# Designing a nanobody against an addiction module antidote protein

The target, an addiction module antidote protein: MTTKTTLFDAADYLDTPERQVAYITAALKSGDADFVRDALGLVARARGMADIAKKAGLNRESLYKALGETGNPEFGTVMRIVNALGLTLSARQAPSGPAPKRRRTA

The starting binder, a 126-residue nanobody: QVQLVESGGGLVQAGGSLRLSCAASGLPFELSIVAWFRRAPGKEREFVAAIINIDGGTYYADSVKGRFTISRDHAKNTVSLQMNSLRPEDTAVYYCAAIRLKGARVLDEESEYNYWGQGTRVTVSA

Modelled complex:
């Protein structure tokens, strides 16, 4: 077996509360529900799925399904998970779009 | 929808330098891993370098360490590959590839990457 060579696991990166919050914040800024679900799932995994499920009032199977690759949890479920992670949500004005495709300036 | 567009390829003499750029859209930049792969004529595509955009961590193939530098620009959602001390064996089509920062990844394995650019050709003349 030839093992190449750099394994990167996002859950190992998420080893502090500050990194966990930064990661979820980046996902929320994306505006993409799939990225938000995935970020909550990675942070829940880093914290311990059984513990987070208990705090959210879910069995572990339900938490895995809600945060799985094809999950589409109800918003109420999302909020219970956010609260179980010890987080609150707040809103701010989204930035005016930068010019991501404006590449021609010198 | 995710789109990766490479630029900066061209013809350069051995010992020269080139800077490739990869503009990414449709994928949240901080939530991505971006890599460069290359395919030389008659060879399989091989890993060159990768960057983990959330923290800037970098990884390089041994054949390019010390000569190539991968970097990111958050403001422009671009990843660049600075290629110095180029050699004829660096001649290849260079591809930008990306994947979401999710779970465990083998950074130098091309099958890990879901999104690919069309490639930009680099020719290094003797």
């Amino acid at each position: 077996m030839t093992t190449k060579t750099t394994l990167f696991d996002a859950a190992d990166y998420l080893d502090t509360p500050e990194r966990q919050v930064a990661y979820i914040t980046a996902a929320l800024k994306s505006g993409d529900a799939d990225f938000v679900r995935d970020a909550l799932g990675l942070v829940a995994r880093a914290r311990g799925m059984a513990d987070i499920a208990k705090k959210a009032g879910l069995n572990r199977e339900s938490l895995y399904k809600a945060l799985g690759e094809t999950g589409n949890p109800e918003f109420g479920t999302v909020m219970r998970i956010v609260n179980a992670l010890g987080l609150t949500l707040s809103a701010r004005q989204a930035p005016s779009g930068p010019a991501p495709k404006r590449r021609r300036t010198a | 929808q995710v789109q990766l567009v490479e630029s900066g390829g061209g013809l350069v003499q051995a010992g020269g330098s080139l800077r490739l750029s990869c503009a990414a859209s449709g994928l949240p930049f901080e939530l991505s891993i971006v890599a460069w792969f290359r395919r030389a004529p008659g060879k399989e595509r091989e890993f060159v370098a990768a960057i983990i955009n959330i923290d800037g961590g970098t990884y390089y193939a041994d054949s390019v360490k010390g000569r190539f530098t991968i970097s990111r620009d958050h403001a422009k959602n671009t990843v660049s590959l600075q290629m110095n001390s180029l050699r004829p064996e660096d001649t290849a089509v260079y591809y930008c590839a990306a994947i979401r920062l999710k779970g465990a990844r083998v950074l130098d394995e091309e099958s890990e990457y879901n999104y690919w650019g069309q490639g930009t050709r680099v020719t290094v003349s003797a």

The target site combines loop residues, chiefly Lys4 to Phe8, with a helical surface that includes Tyr13, Arg19, Ala22, Tyr23, Ala26, Ala27, Phe35 and Asp38. All structures and outcomes here are computed predictions, and none has been measured.

Numbering runs sequentially along each chain, with no antibody scheme. Mutations are always in the binder, whose recognition loops are CDR1, CDR2 and CDR3. Each variant is made from, and compared with, the parent sequence, meaning the best design so far.

1. Q: Would tyrosine 59 to phenylalanine in CDR2, with valine 106 to threonine in CDR3, hurt the binder's grip on the target? A: No, predicted binding holds about steady. One mutation removes a hydroxyl and the other adds one. Neither the starting binder nor this variant can be placed reliably on the target, so there are no contacts to compare. The parent sequence stays.

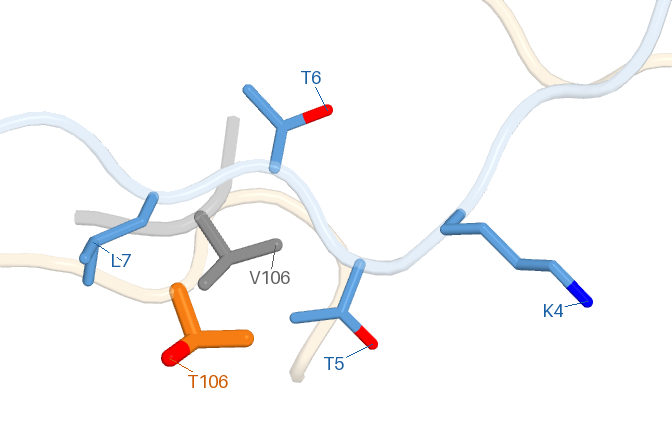
Valine 106 to threonine near target Lys4 to Leu7, with the old side chain gray, the new one orange and target residues blue. Only one of the repeated predictions is pictured each time, with dashes for its possible hydrogen bonds; the description keeps to bonds found in a majority of the models.

2. Q: Say we engineer tyrosine 59 to serine and valine 106 to arginine into the binder. Gain, loss, or no real change? A: No real change is predicted. Removing a ring from CDR2 and adding a positive charge to CDR3 is more drastic chemistry, yet the binding geometry remains uncertain. Neither mutation is kept.

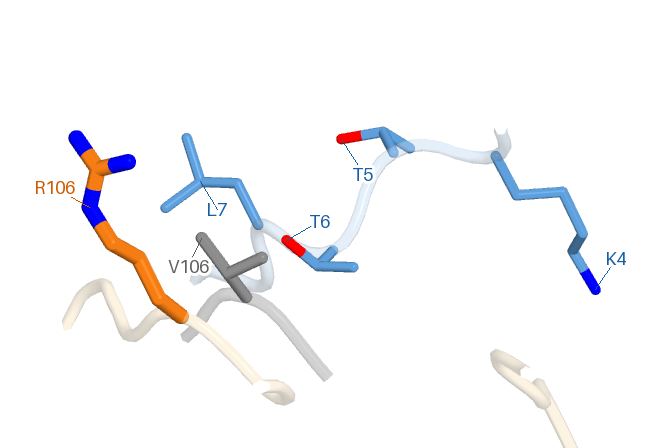
Valine 106 to arginine, with target Lys4, Thr5, Thr6 and Leu7.

3. Q: Does isoleucine 54 to tryptophan in CDR2, with arginine 105 to isoleucine in CDR3, favour or disfavour binding? A: It does neither in the model. Both mutations add nonpolar surface, but no dependable arrangement emerges, suggesting that extra hydrophobicity alone is not enough. The parent sequence is unchanged.

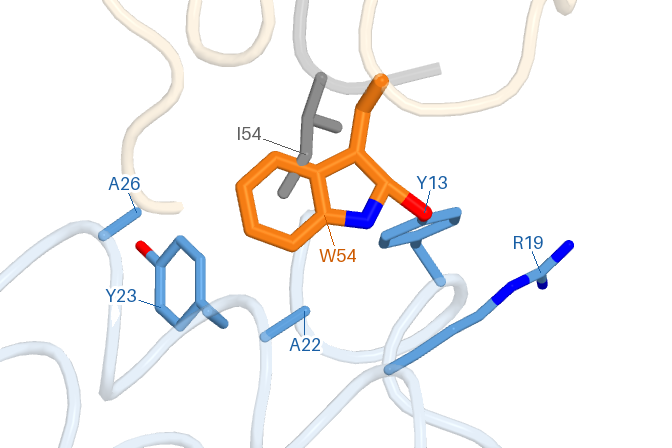
Isoleucine 54 to tryptophan, with target Tyr13, Arg19, Ala22 and Tyr23.

4. Q: What is your best estimate for arginine 100 to serine with leucine 101 to isoleucine: is binding strengthened, weakened or preserved? A: Preserved, by this prediction. CDR3 loses a positive charge, and the branch in side chain 101 moves nearer the backbone. The complex is still too uncertain to interpret, and the pair is set aside.

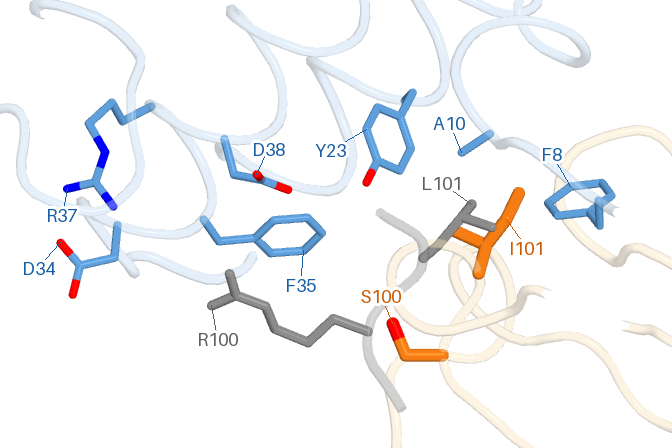
Arginine 100 to serine and leucine 101 to isoleucine, with target Phe8, Tyr23, Phe35 and Asp38.

5. Q: Would arginine 100 to aspartate with leucine 101 to tyrosine hurt the binder's grip? A: Yes, it is predicted to weaken binding. The reversed charge or the bulkier neighbour in CDR3 could be responsible, but no trustworthy contacts are available to decide. Both are dropped.

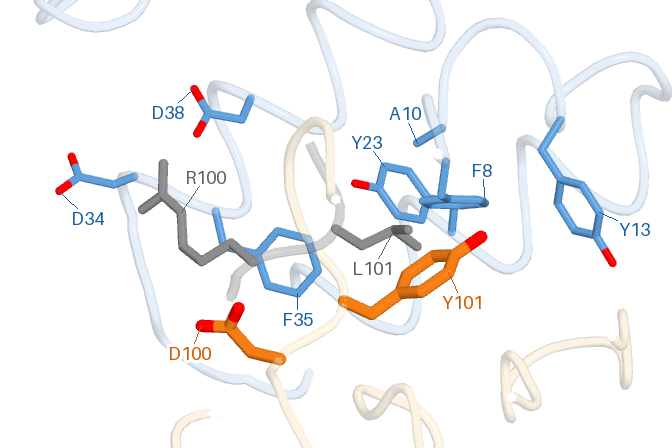
Arginine 100 to aspartate and leucine 101 to tyrosine, with target Phe8, Tyr23, Asp34 and Asp38.

6. Q: Say we introduce tyrosine 59 to glutamine and arginine 100 to tryptophan. Gain, loss, or no real change? A: No real change in computed binding. CDR2 gives up an aromatic side chain while CDR3 gains one, and the binder's placement stays unresolved. The starting design remains the parent sequence.

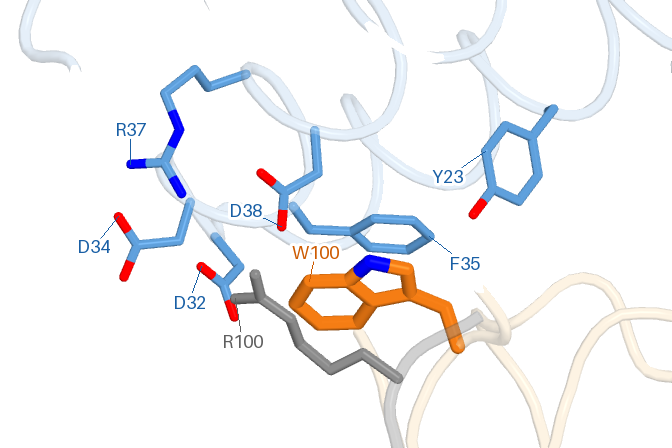
Arginine 100 to tryptophan, with target Tyr23, Asp32, Phe35 and Asp38.

7. Q: Does isoleucine 52 to valine in CDR2, with leucine 101 to isoleucine in CDR3, favour or disfavour binding? A: It favours predicted binding. The binder now takes a well-defined position, with its Val52 against target Phe8 and its Ile101 against target Phe8 and Tyr23. Compact, branched side chains plausibly fit well around these rings. Ile101 brings no gain alongside Ser100 in variant 4, so the benefit may depend on the binder's Val52, its retained Arg100, or the combination. Both mutations enter the parent sequence.

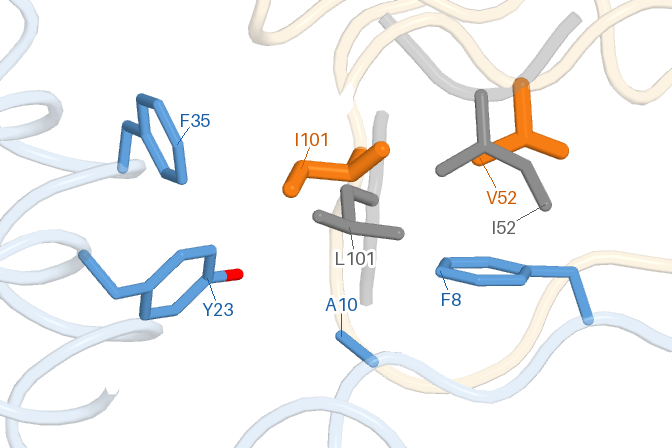
Isoleucine 52 to valine and leucine 101 to isoleucine, with target Phe8, Ala10, Tyr23 and Phe35.

8. Q: By your estimate, does isoleucine 54 to valine with aspartate 55 to serine strengthen, weaken or preserve binding? A: It weakens it, as modelled. In the parent's CDR2, Ile54 rests against target Tyr13 and Asp55 grazes target Phe8. The variant has no reliable placement. Shortening both side chains may leave the loop out of reach of these rings, though the lost charge could also matter. Neither is kept.

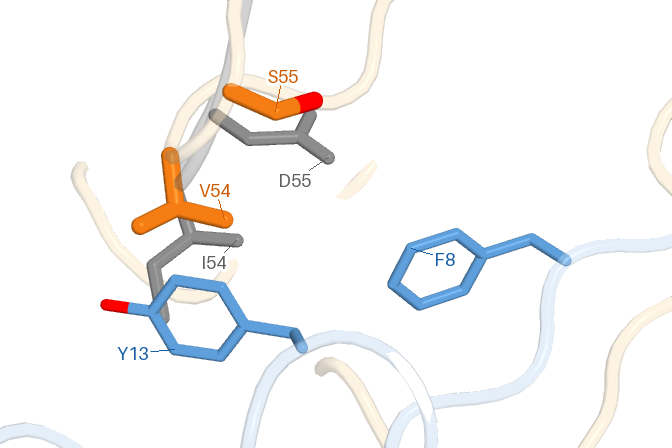
Isoleucine 54 to valine and aspartate 55 to serine, with target Phe8 and Tyr13.

9. Q: Would leucine 107 to tyrosine with aspartate 108 to asparagine, both in CDR3, hurt the binder's grip? A: Yes, predicted binding is far weaker. The parent's Leu107 forms a backbone-to-backbone hydrogen bond with target Thr6 and lies against target Thr6 and Phe8. Binder Asp108 also touches and hydrogen-bonds to that threonine. The variant loses its defined position, perhaps because a rigid tyrosine ring fits poorly where the chains run so close. The parent sequence stands.

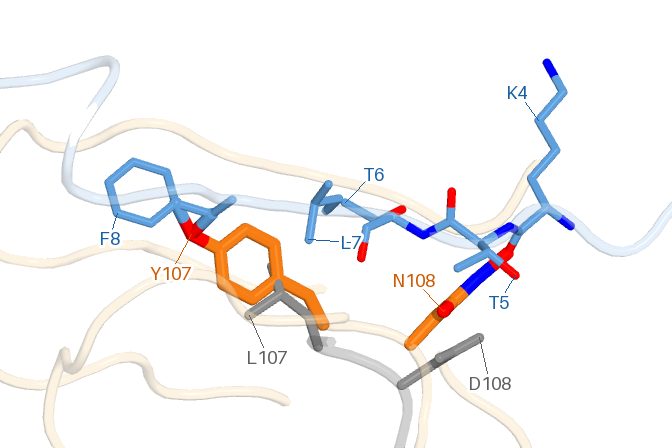
Leucine 107 to tyrosine and aspartate 108 to asparagine, with target Lys4 to Phe8.

10. Q: Say we make isoleucine 54 to leucine in CDR2 and glutamate 109 to aspartate in CDR3. Gain, loss, or no real change? A: A predicted loss. The parent's Ile54 meets target Tyr13, while its Glu109 has no consistent partner on the target. Both mutations are conservative, yet the variant cannot be positioned with confidence. The contacts do not reveal which is responsible, and the pair is discarded.

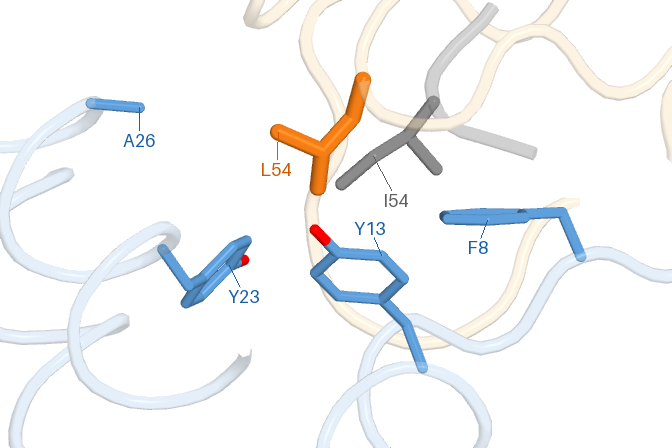
Isoleucine 54 to leucine, with target Phe8, Tyr13, Tyr23 and Ala26.

11. Q: Does arginine 100 to asparagine, with lysine 102 to phenylalanine, favour or disfavour binding? A: It strongly disfavours modelled binding. In the parent's CDR3, Arg100 makes a salt bridge with target Asp32 and leans on target Phe35, while Lys102 touches target Asp38. The variant's placement becomes uncertain. Removing two positive charges beside an acidic patch is a likely cause, although their separate roles are unresolved. Neither mutation is carried forward.

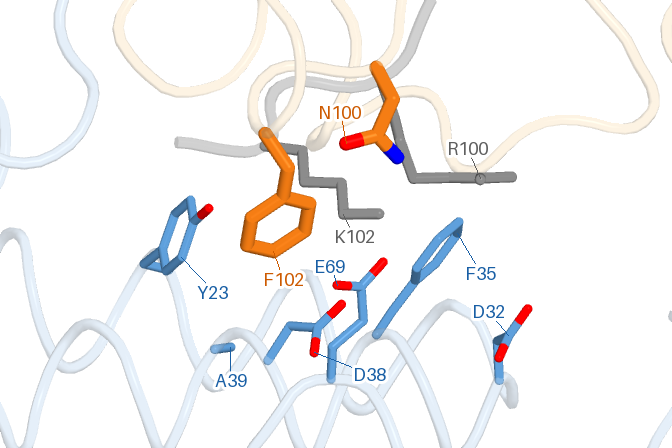
Arginine 100 to asparagine and lysine 102 to phenylalanine, with target Asp32, Phe35 and Asp38.

12. Q: Would you estimate that leucine 107 to tyrosine with aspartate 108 to glycine strengthens, weakens or preserves binding? A: Weakens, by this prediction. The parent's contacts with target Thr6 and Phe8 again give way to an ill-defined complex. Binder Tyr107 is the suspect shared with variant 9, but both variants also remove Asp108. The smaller loss here might mean that flexible glycine helps accommodate the ring. The parent sequence is retained.

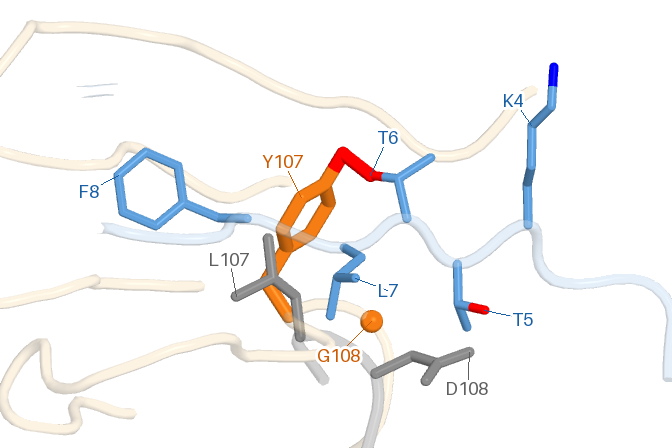
Leucine 107 to tyrosine and aspartate 108 to glycine, with target Lys4 to Phe8.

13. Q: Would serine 32 to tyrosine in CDR1, with isoleucine 54 to leucine in CDR2, hurt the binder's grip? A: No, it is predicted to improve it. Binder Ser32 has no lasting target contact, whereas the tyrosine just reaches target Phe35. Binder position 54 shifts from target Tyr13 to Ala22 and Tyr23, a largely nonpolar surface suited to leucine. Target Tyr13 now meets binder Val52 and hydrogen-bonds to binder Asp55, and binder Leu31 gains target Ala27. These gains apparently outweigh losing binder Ala104's contact with target Asp9 and binder Asp108's hydrogen bond to target Thr6. Since the same leucine accompanies a loss in variant 10, it cannot take the credit alone. Both mutations join the parent sequence.

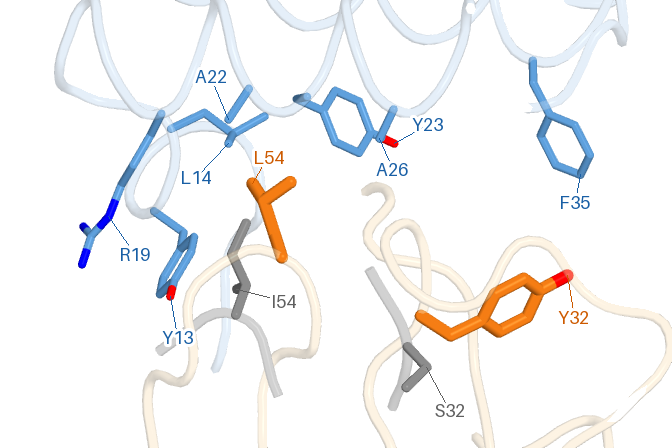
Serine 32 to tyrosine and isoleucine 54 to leucine, with target Tyr13, Ala22, Tyr23 and Phe35.

14. Q: Say we engineer glutamate 30 to leucine into CDR1 and glycine 103 to aspartate into CDR3. Gain, loss, or no real change? A: A large predicted gain. Binder position 30 touches target Ala26 before and after, and leucine probably suits that methyl group better than charged glutamate does. Binder Gly103 shares a backbone hydrogen bond with target Ala10, whereas the aspartate has no persistent target partner. Elsewhere in CDR3, Lys102 picks up contact with target Asp38 and Ala104 with target Phe8, while binder Ile101 loses a backbone hydrogen bond to target Tyr23 and binder Arg105 stops resting against target Phe8. The benefit could come from the nonpolar match, a rearranged CDR3, or both. The pair is carried forward.

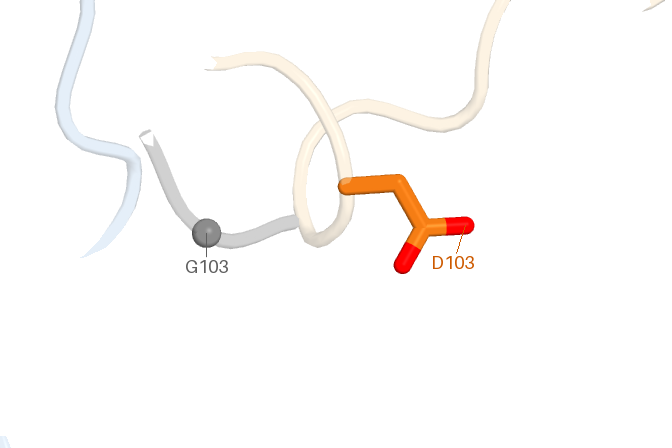
Glycine 103 to aspartate, with the earlier binder overlaid on the variant and no target residue near enough to draw.

15. Q: Does tyrosine 32 to phenylalanine with isoleucine 33 to valine, both in CDR1, favour or disfavour binding? A: It heavily disfavours computed binding. Either ring at binder position 32 sits against target Phe35, but the contact between binder Ile33 and target Phe8 disappears with the shorter valine. Binder Leu54 gains target Tyr13, evidently without compensating. A gap beside target Phe8 is the likelier explanation, although the missing hydroxyl may contribute. Both are dropped.

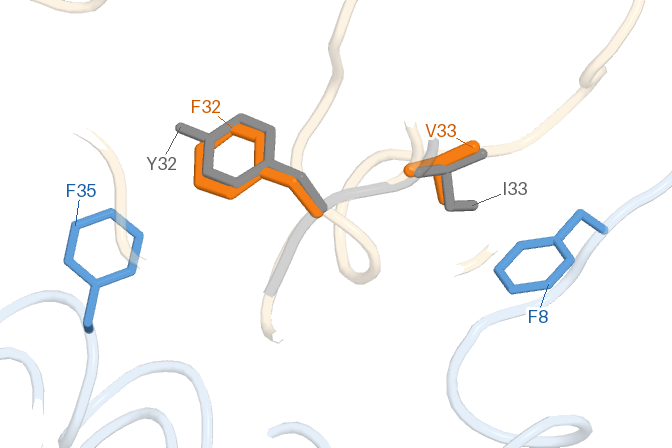
Tyrosine 32 to phenylalanine and isoleucine 33 to valine, with target Phe8 and Phe35.

16. Q: By your best estimate, does leucine 31 to phenylalanine in CDR1, with leucine 107 to serine in CDR3, strengthen, weaken or preserve binding? A: It weakens it greatly, by this prediction. Binder Phe31 keeps leucine's target partners: Tyr23, Ala26, Ala27 and Phe35. Binder Ser107, however, only brushes target Thr5, losing the backbone hydrogen bond to Thr6 and the close fit against Thr6 and Phe8. Binder Arg105 gains target Leu7, but binder Pro28 and Leu54 lose target Ser30 and Ala22 respectively, and binder Asp55 loses its hydrogen bond to target Tyr13. The small, polar serine seems the main cause, though the larger ring may also displace its neighbours. Neither is kept.

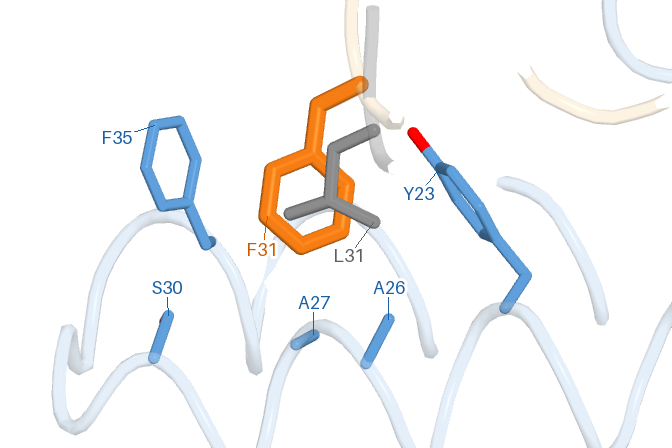
Leucine 31 to phenylalanine, with target Tyr23, Ala26, Ala27, Ser30 and Phe35.

The best design is variant 14, predicted to bind far better than the start through a confidently modelled interface. Its new residues are Leu30, Tyr32, Val52, Leu54, Ile101 and Asp103.

Its sequence: QVQLVESGGGLVQAGGSLRLSCAASGLPFLLYIVAWFRRAPGKEREFVAAIVNLDGGTYYADSVKGRFTISRDHAKNTVSLQMNSLRPEDTAVYYCAAIRIKDARVLDEESEYNYWGQGTRVTVSA

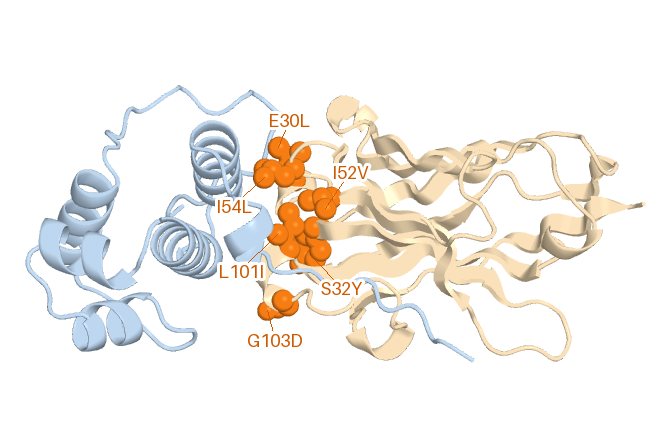
The whole final complex, with the target pale blue, the binder pale orange and side chains that differ from the start as orange spheres.

Against this target, the predictions favour closely fitted aliphatic side chains around its aromatic rings. Binder Ile33, Val52, Ile101, Ala104 and Leu107 gather around target Phe8. Binder Leu30, Leu31 and Leu54 cover the helical patch of target Ala22, Tyr23, Ala26 and Ala27, while binder Pro28, Leu31, Tyr32 and Arg100 meet target Phe35.

They also favour backbone pairing along the target's loop, from binder Arg105 to target Phe8 and binder Leu107 to target Thr6, supported by binder Asp108. Complementary charges complete the modelled interface: binder Asp55, Arg100 and framework Asp62 form salt bridges with target Arg19, Asp38 and Lys4 respectively.

Because the mutations come in pairs, warnings about single positions remain inferences. With that limit, the predictions argue against shortening binder positions 33 or 54 to valine, replacing Leu107 with a bulky ring or a small polar group, and removing the positive charges at binder positions 100 and 102 together.